The binder covers a largely acidic surface of a YARHG domain-containing protein from Bacillota, where the N-terminal loop and a second loop meet helices bearing glutamate and aromatic side chains. The binder is a 63-residue miniprotein with two helices. All structures and binding outcomes described here come from computation, not measurement.

Target sequence: MTIEYVLPNSSNEEISESDLENLSEWEVRIARNEIMARHGRKFNDESLQEYFDNCSWYSGTVDPEEFDKDYENNLNELEKKNIVTIKNYEKEKGYN

Starting binder sequence: NEKEKMIEDLKEIKKVLEKMLQQIMADMKANGEDDPPAREIIKILFKMMPVLRLAIRELSAQQ

In silico complex, binder last:
């Protein structure tokens, strides 16, 4: 597991609020999006795309629209749950 | 408390480095030209950010 991940275990372990509380707003956003980036999702947001392009583990292979059409099958159940957990945290903190 | 202050200092340092990283990446893209010194700084920051995240997490978990 590469040290570059914000949340290295977000594809195979349940994420909790304690995993997020010491992260900045930007790091929380990266943590949510890196779940999809592990599967090669590209991003329309240039700052996200630039960030992941600098990650040694990342290879952008799937257009975001194509990925999102098959969202339910592109991610496992834990990954989907963790994305919701992080989204709820962002909403509660007023980040989005 | 000394531990709480250390955690806050580490978070502040991390935030400053985060802003530097975002600014350097944006500047390189806006100028459209590769900048080897800037790329080396990006690599260093990518190594530093995870270390800071780990240190903050470990200190916070101890109390």
């Amino acid at each position: 597991m590469t040290i570059e991940y914000v949340l290295p275990n977000s594809s195979n372990e349940e994420i909790s609020e304690s995993d997020l509380e010491n992260l900045s707003e930007w790091e929380v956003r990266i943590a949510r999006n890196e779940i999809m980036a592990r599967h090669g999702r590209k991003f329309n947001d240039e700052s996200l795309q630039e960030y992941f392009d600098n990650c040694s583990w990342y290879s952008g292979t799937v257009d975001p629209e194509e990925f999102d059409k098959d969202y339910e099958n592109n991610l496992n159940e834990l990954e989907k749950k963790n994305i919701v957990t992080i989204k709820n945290y962002e909403k509660e903190k007023g980040y989005n | 408390n000394e531990k709480e202050k250390m955690i806050e200092d580490l978070k502040e340092i991390k935030k400053v480095l985060e802003k530097m990283l975002q600014q350097i990446m944006a500047d390189m893209k806006a100028n459209g030209e590769d900048d080897p010194p800037a790329r080396e700084i990006i690599k260093i920051l990518f190594k530093m950010m995870p270390v800071l995240r780990l240190a903050i997490r470990e200190l916070s978990a101890q109390q």

Each variant is built on and compared with the reference, meaning the best design so far. Mutations are always in the binder, and target residues are identified as such.

## Variant 1: R39Q

R39, on helix 2, has no stable contact with the target. The predicted effect of glutamine is positive, and R39Q enters the reference. Q39 only grazes target N54, while binder F46 gains packing against target E4. These small changes do not clearly explain the gain.

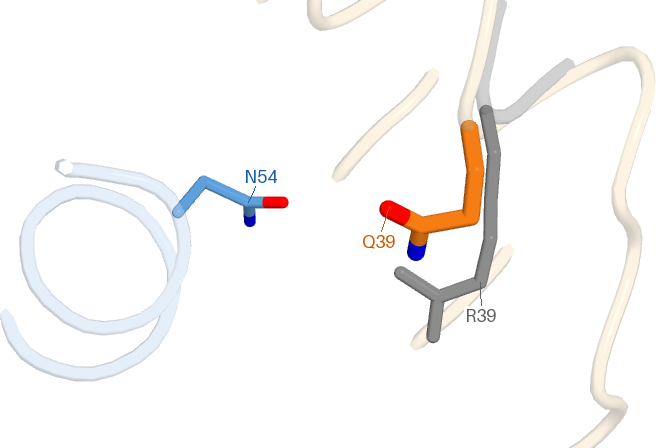
R39Q beside target N54, with the old side chain in gray, the new one in orange and target residues in blue. Each close-up shows one of several predicted models, with close polar atoms joined by dashes; the description keeps to bonds found in a majority of the models.

## Variant 2: K14R

On helix 1, K14 rests against target E27 and forms a salt bridge with it. Predicted affinity increases with arginine, which is carried forward. R14 keeps the salt bridge, hydrogen-bonds to the backbone of target N22 and contacts target S24, although binder I56 loses its packing with target N22. The broad guanidinium group probably lets one side chain engage both loop and helix.

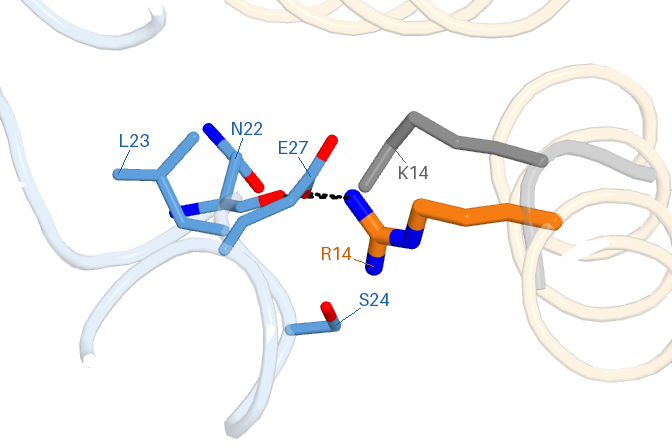
K14R with target N22, L23, S24 and E27.

## Variant 3: R53I

R53, on helix 2, hydrogen-bonds to the target backbone at I3 and E4, lies against target V6 and L23, and forms a salt bridge with target E27. Isoleucine is predicted to be severely damaging. No reliable bound arrangement emerges, plausibly because a short hydrocarbon supplies neither hydrogen bonds nor a complementary charge.

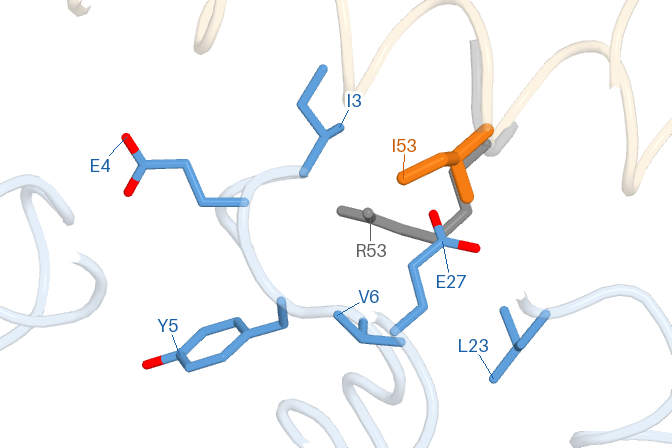
R53I, superimposed on the reference pose, with target I3, E4, V6, L23 and E27.

## Variant 4: E18S

E18, on helix 1, hydrogen-bonds to target S24 and leans on target W26, but sits near the like charge of target E27. With serine, predicted affinity decreases sharply. The binder can no longer be placed with confidence, suggesting that the contacts within reach of glutamate outweigh any repulsion.

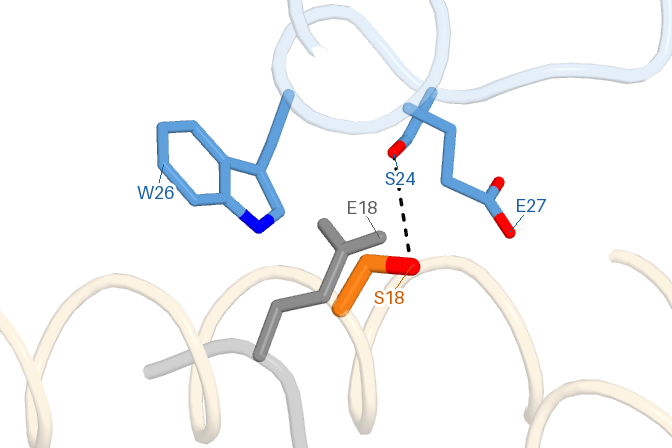
E18S with target S24, W26 and E27.

## Variant 5: R14H

R14 links the backbone of target N22 with target S24 and E27. Histidine has a strongly negative predicted effect, and the model yields no dependable complex. Being shorter and mostly neutral, histidine is unlikely to span the same site or sustain the salt bridge.

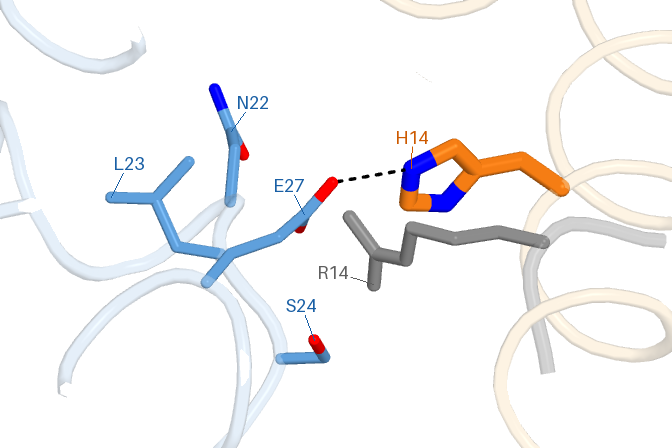
R14H with target N22, L23, S24 and E27.

## Variant 6: K29E

K29, on helix 1, forms a salt bridge with target E46. The charge reversal is predicted to be tolerated, with no clear gain, so the reference keeps lysine. E29 still touches target E46 despite their matching charges. This pairing apparently contributes little, perhaps because water screens it.

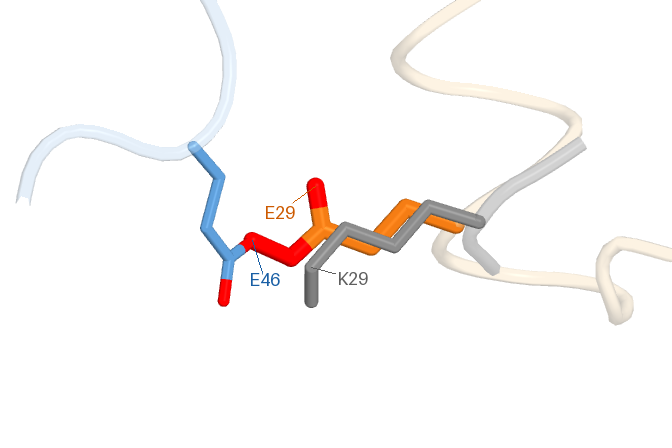
K29E beside target E46.

## Variant 7: P50N

P50 lies within helix 2, against target I3 and E4. Asparagine is predicted to be advantageous and joins the reference. N50 keeps the contact with target I3 and hydrogen-bonds to the backbone of target T2 and E4. The binder shifts, bringing its R14, M25 and F46 against target E27, S47 and I3, respectively, while R53 loses its salt bridge to target E27. The new backbone bonds probably help, and removing proline may also make the helix more regular.

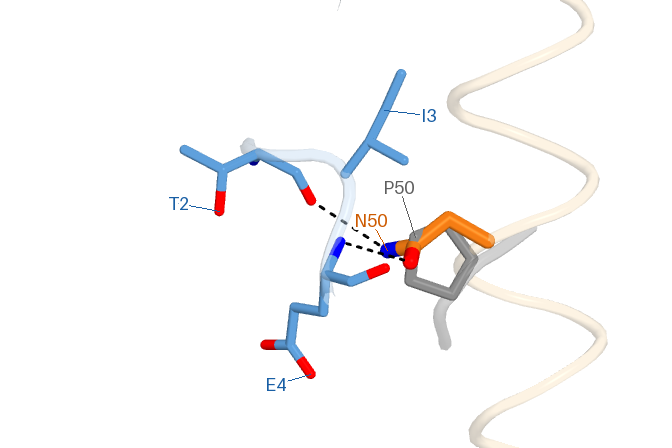
P50N with target T2, I3 and E4.

## Variant 8: R14S

R14 now packs against target S24 and E27, retaining its salt bridge and its bond to the backbone of target N22. Serine causes a large decrease in predicted affinity. S14 scarcely reaches target E27. Among other rearrangements, binder M25 and F46 lose their packing with target E50 and N54, respectively. As with histidine, the loss of length and charge is the likely cause.

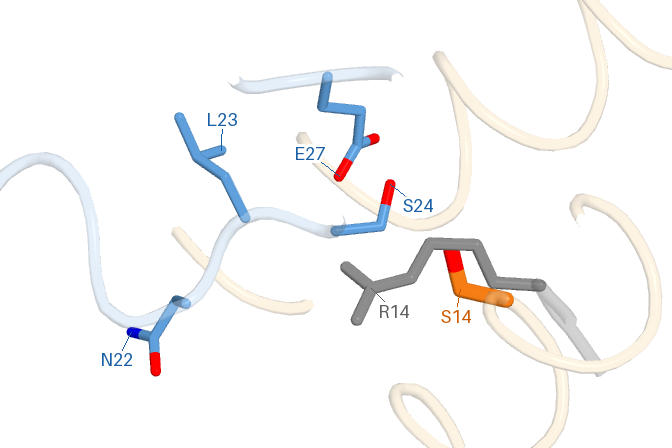
R14S with target N22, L23, S24 and E27.

## Variant 9: K11R/F46E/L54Q/R57Y

K11, on helix 1, hydrogen-bonds to target N22. On helix 2, F46 nestles among target I3, E50, Y51 and N54, L54 touches target E4, and R57 bonds to the backbone of target V6. Together the mutations are predicted to be highly damaging, leaving the binding geometry unresolved. Placing a carboxylate at position 46, beside target E50, is a plausible cause, but no mutation is isolated here.

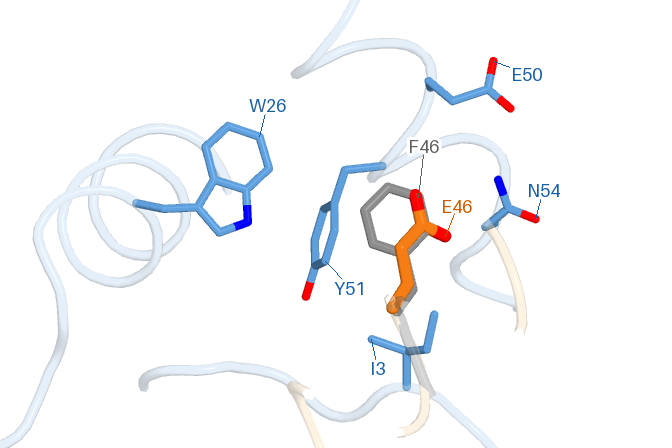
F46E, superimposed on the reference pose, with target I3, W26, E50, Y51 and N54.

## Variant 10: F46Y

This mutation adds a hydroxyl to the ring that contacts target I3, E50, Y51 and N54. The predicted effect is strongly negative. Y46 retains these partners except target E50. Binder R14 loses its packing against target E27, while R53 regains a salt bridge there. The site may accommodate a polar ring tip poorly, though the contacts alone do not explain so large a penalty.

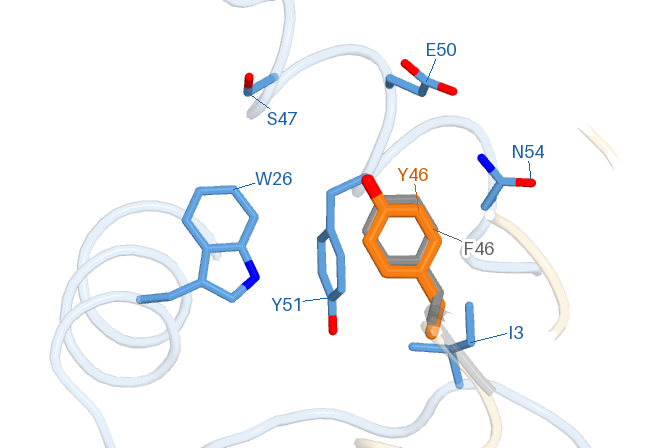
F46Y with target I3, W26, S47, E50, Y51 and N54.

## Variant 11: K47Q

K47, on helix 2, lies against target M1. Predicted affinity is essentially unchanged with glutamine, and the reference stands. Q47 only brushes target M1 and I3, suggesting that the lysine contact at the chain terminus matters little.

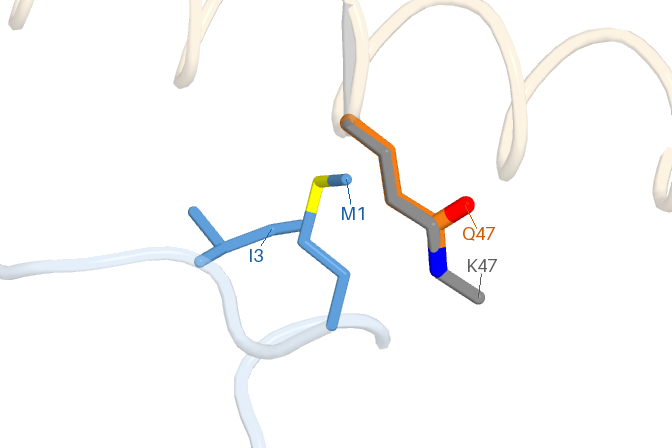
K47Q with target M1 and I3.

## Variant 12: L21I/I42V/F46I/I56V

L21, on helix 1, and I42, on helix 2, lightly touch target W26 and E50, respectively. F46 occupies the site around target Y51, and I56 again meets target N22. Predicted affinity decreases greatly for this combination. In a shifted pose, I21 packs against target W26, V42 against target N54, and I46 against target Y51 and N54, while V56 hardly reaches target N22. Binder K47 gains a salt bridge to target E4, but K11 and R14 lose packing. Hydrophobic character alone seems insufficient to preserve the fit, although the individual effects cannot be separated.

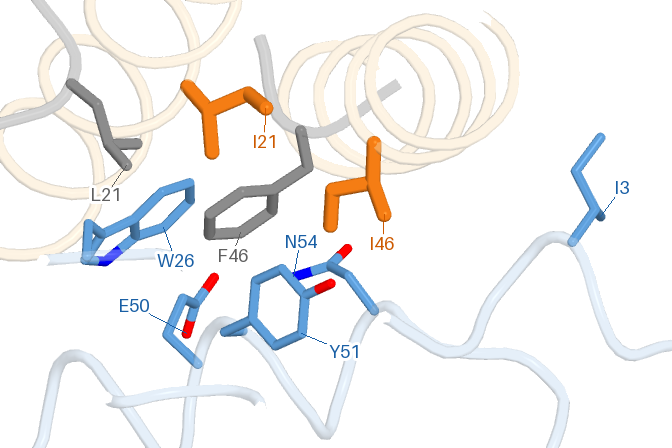
F46I and L21I with target I3, W26, E50, Y51 and N54.

## Variant 13: M25Y/N31A/Q39H/L52T

M25, on helix 1, contacts target S47 and E50, whereas N31, Q39 and L52 have no persistent target partners. The predicted effect is positive, and all four mutations pass into the reference. Y25 lies against target E46 and S47, and both Y25 and H39 hydrogen-bond to target E50, which binder I42 now packs against too. A31 and T52 make no stable target contact. Binder K11, F46 and R53 each give up some packing, and D34 approaches the like charge of target E46. Engaging target E50 from both helices may explain the gain, but the credit belongs to the set.

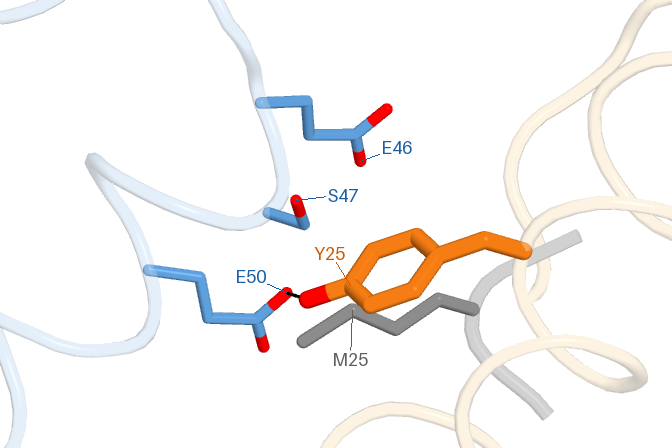
M25Y with target E46, S47 and E50.

## Variant 14: K47Q

In the updated reference, K47 still rests on target M1. Glutamine is again predicted to be tolerated, without an advantage, and is not retained. Q47 makes only marginal contact with target M1, consistent with a minor role for this side chain in either background.

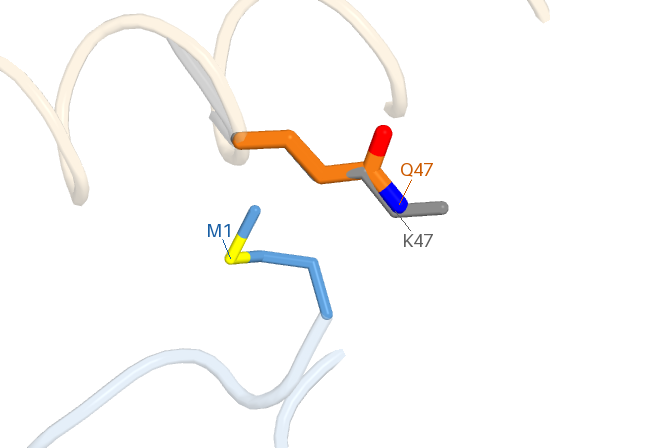
K47Q beside target M1.

## Variant 15: M6T

M6 sits early in helix 1 and has no lasting target contact. Threonine leaves predicted affinity about the same and is not adopted. T6 also stays clear of the target, which probably accounts for the neutral result.

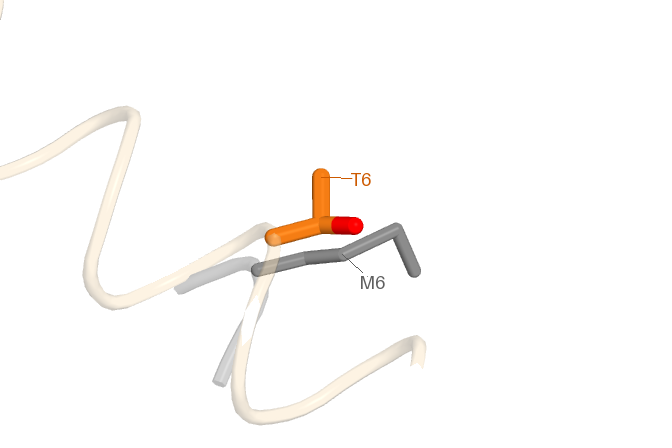
M6T, with no target residue near enough to be drawn.

## Variant 16: R14Q

R14 still bonds to the backbone of target N22, touches target S24 and pairs with target E27. Glutamine is predicted to be damaging. Q14 packs against and hydrogen-bonds to target E27, but the salt bridge and loop contacts disappear, while binder K11 regains packing with target N22. The remaining hydrogen bond may explain why the penalty is milder than for histidine or serine, although those were tested in earlier references.

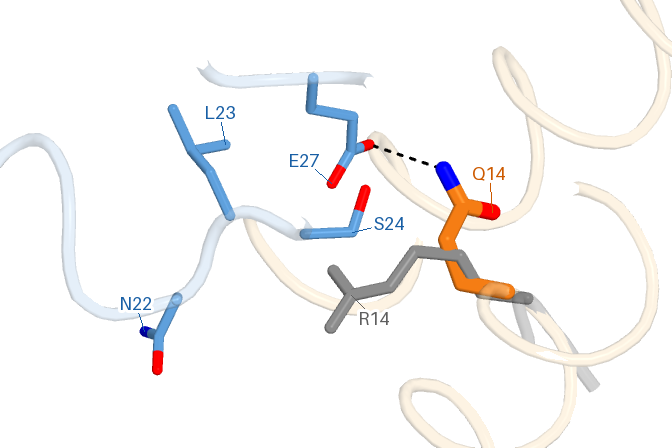
R14Q with target N22, L23, S24 and E27.

## Variant 17: R14A/I42N/K47L/R53Y

R14 and R53 both contact target E27 and bond to the target backbone, at N22 and E4, respectively. I42 touches target E50, and K47 touches target M1. The combined predicted effect is strongly negative, and no credible docking is obtained. Removing both arginines is a likely cause, given the earlier single mutations, though the other changes may contribute.

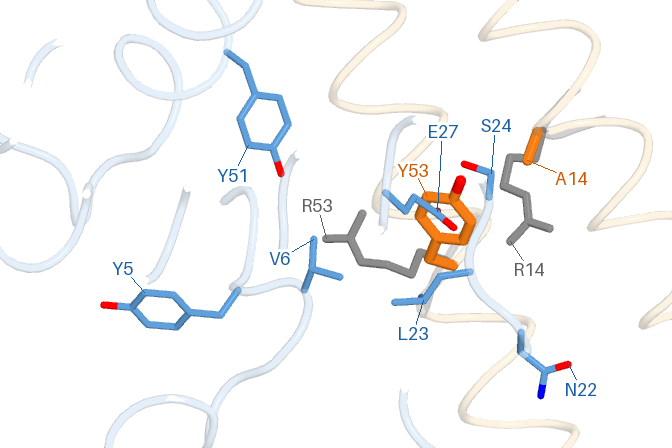
R53Y and R14A, superimposed on the reference pose, with target Y5, V6, N22, L23, S24, E27 and Y51.

## Variant 18: R14S/K43N/K47D/N50D

R14 spans target N22, S24 and E27. On helix 2, K43 grazes target N54, K47 meets target M1, and N50 bonds to the backbone of target T2 and E4. Predicted affinity decreases steeply, and the binder's position becomes uncertain. R14S was already very damaging alone in the predictions. The aspartates may compound this by adding negative charge near target E4 and removing the side-chain hydrogen-bond donor at position 50.

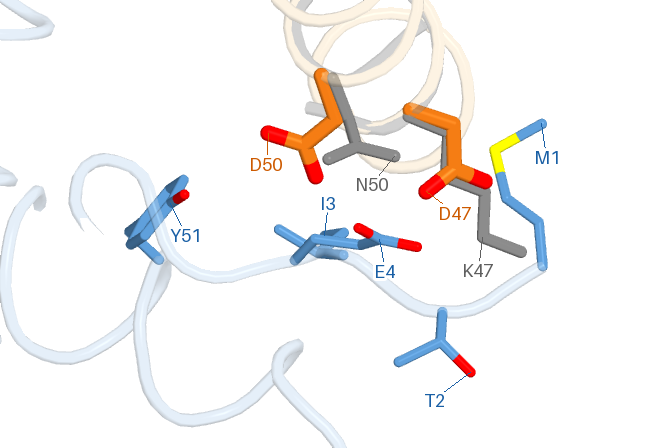
N50D and K47D, superimposed on the reference pose, with target M1, T2, I3, E4 and Y51.

## Final design and target preferences

Variant 13 is the best design overall. It carries K14R/M25Y/N31A/R39H/P50N/L52T relative to the start, with much higher predicted affinity and a confidently modelled interface.

Final binder sequence: NEKEKMIEDLKEIRKVLEKMLQQIYADMKAAGEDDPPAHEIIKILFKMMNVTRLAIRELSAQQ

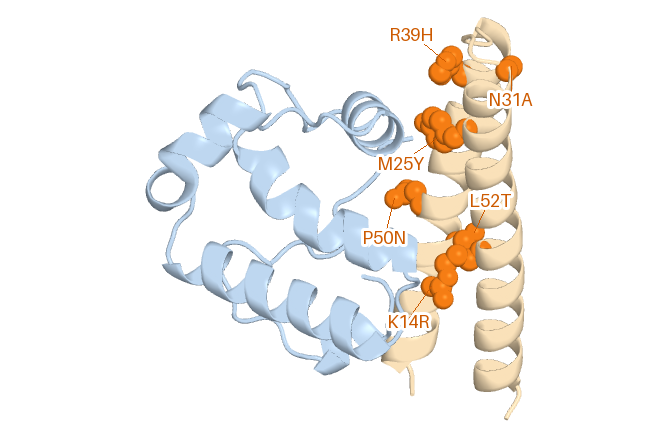
The final complex, with the target in pale blue, the binder in pale orange and side chains that differ from the start as orange spheres.

On helix 1, the predictions favor arginine at position 14, joining the backbone of target N22 to target E27, and glutamate at 18, reaching target S24 and W26. On helix 2, they favor phenylalanine at 46, against target E50, Y51 and N54, with asparagine at 50 and arginine at 53 bonding to the backbone of the target's N-terminal loop. Tyrosine at 25 and histidine at 39 offer hydrogen bonds to target E50, though they are supported only as part of a combined change.

Binder positions 6, 29 and 47 accept the single mutations tried. The changes to avoid are shorter or uncharged replacements for R14 and R53, truncation of E18, and even an added hydroxyl on F46. Despite the acidity of this surface, the predictions favor side chains with the reach and shape for specific contacts over charge matching alone.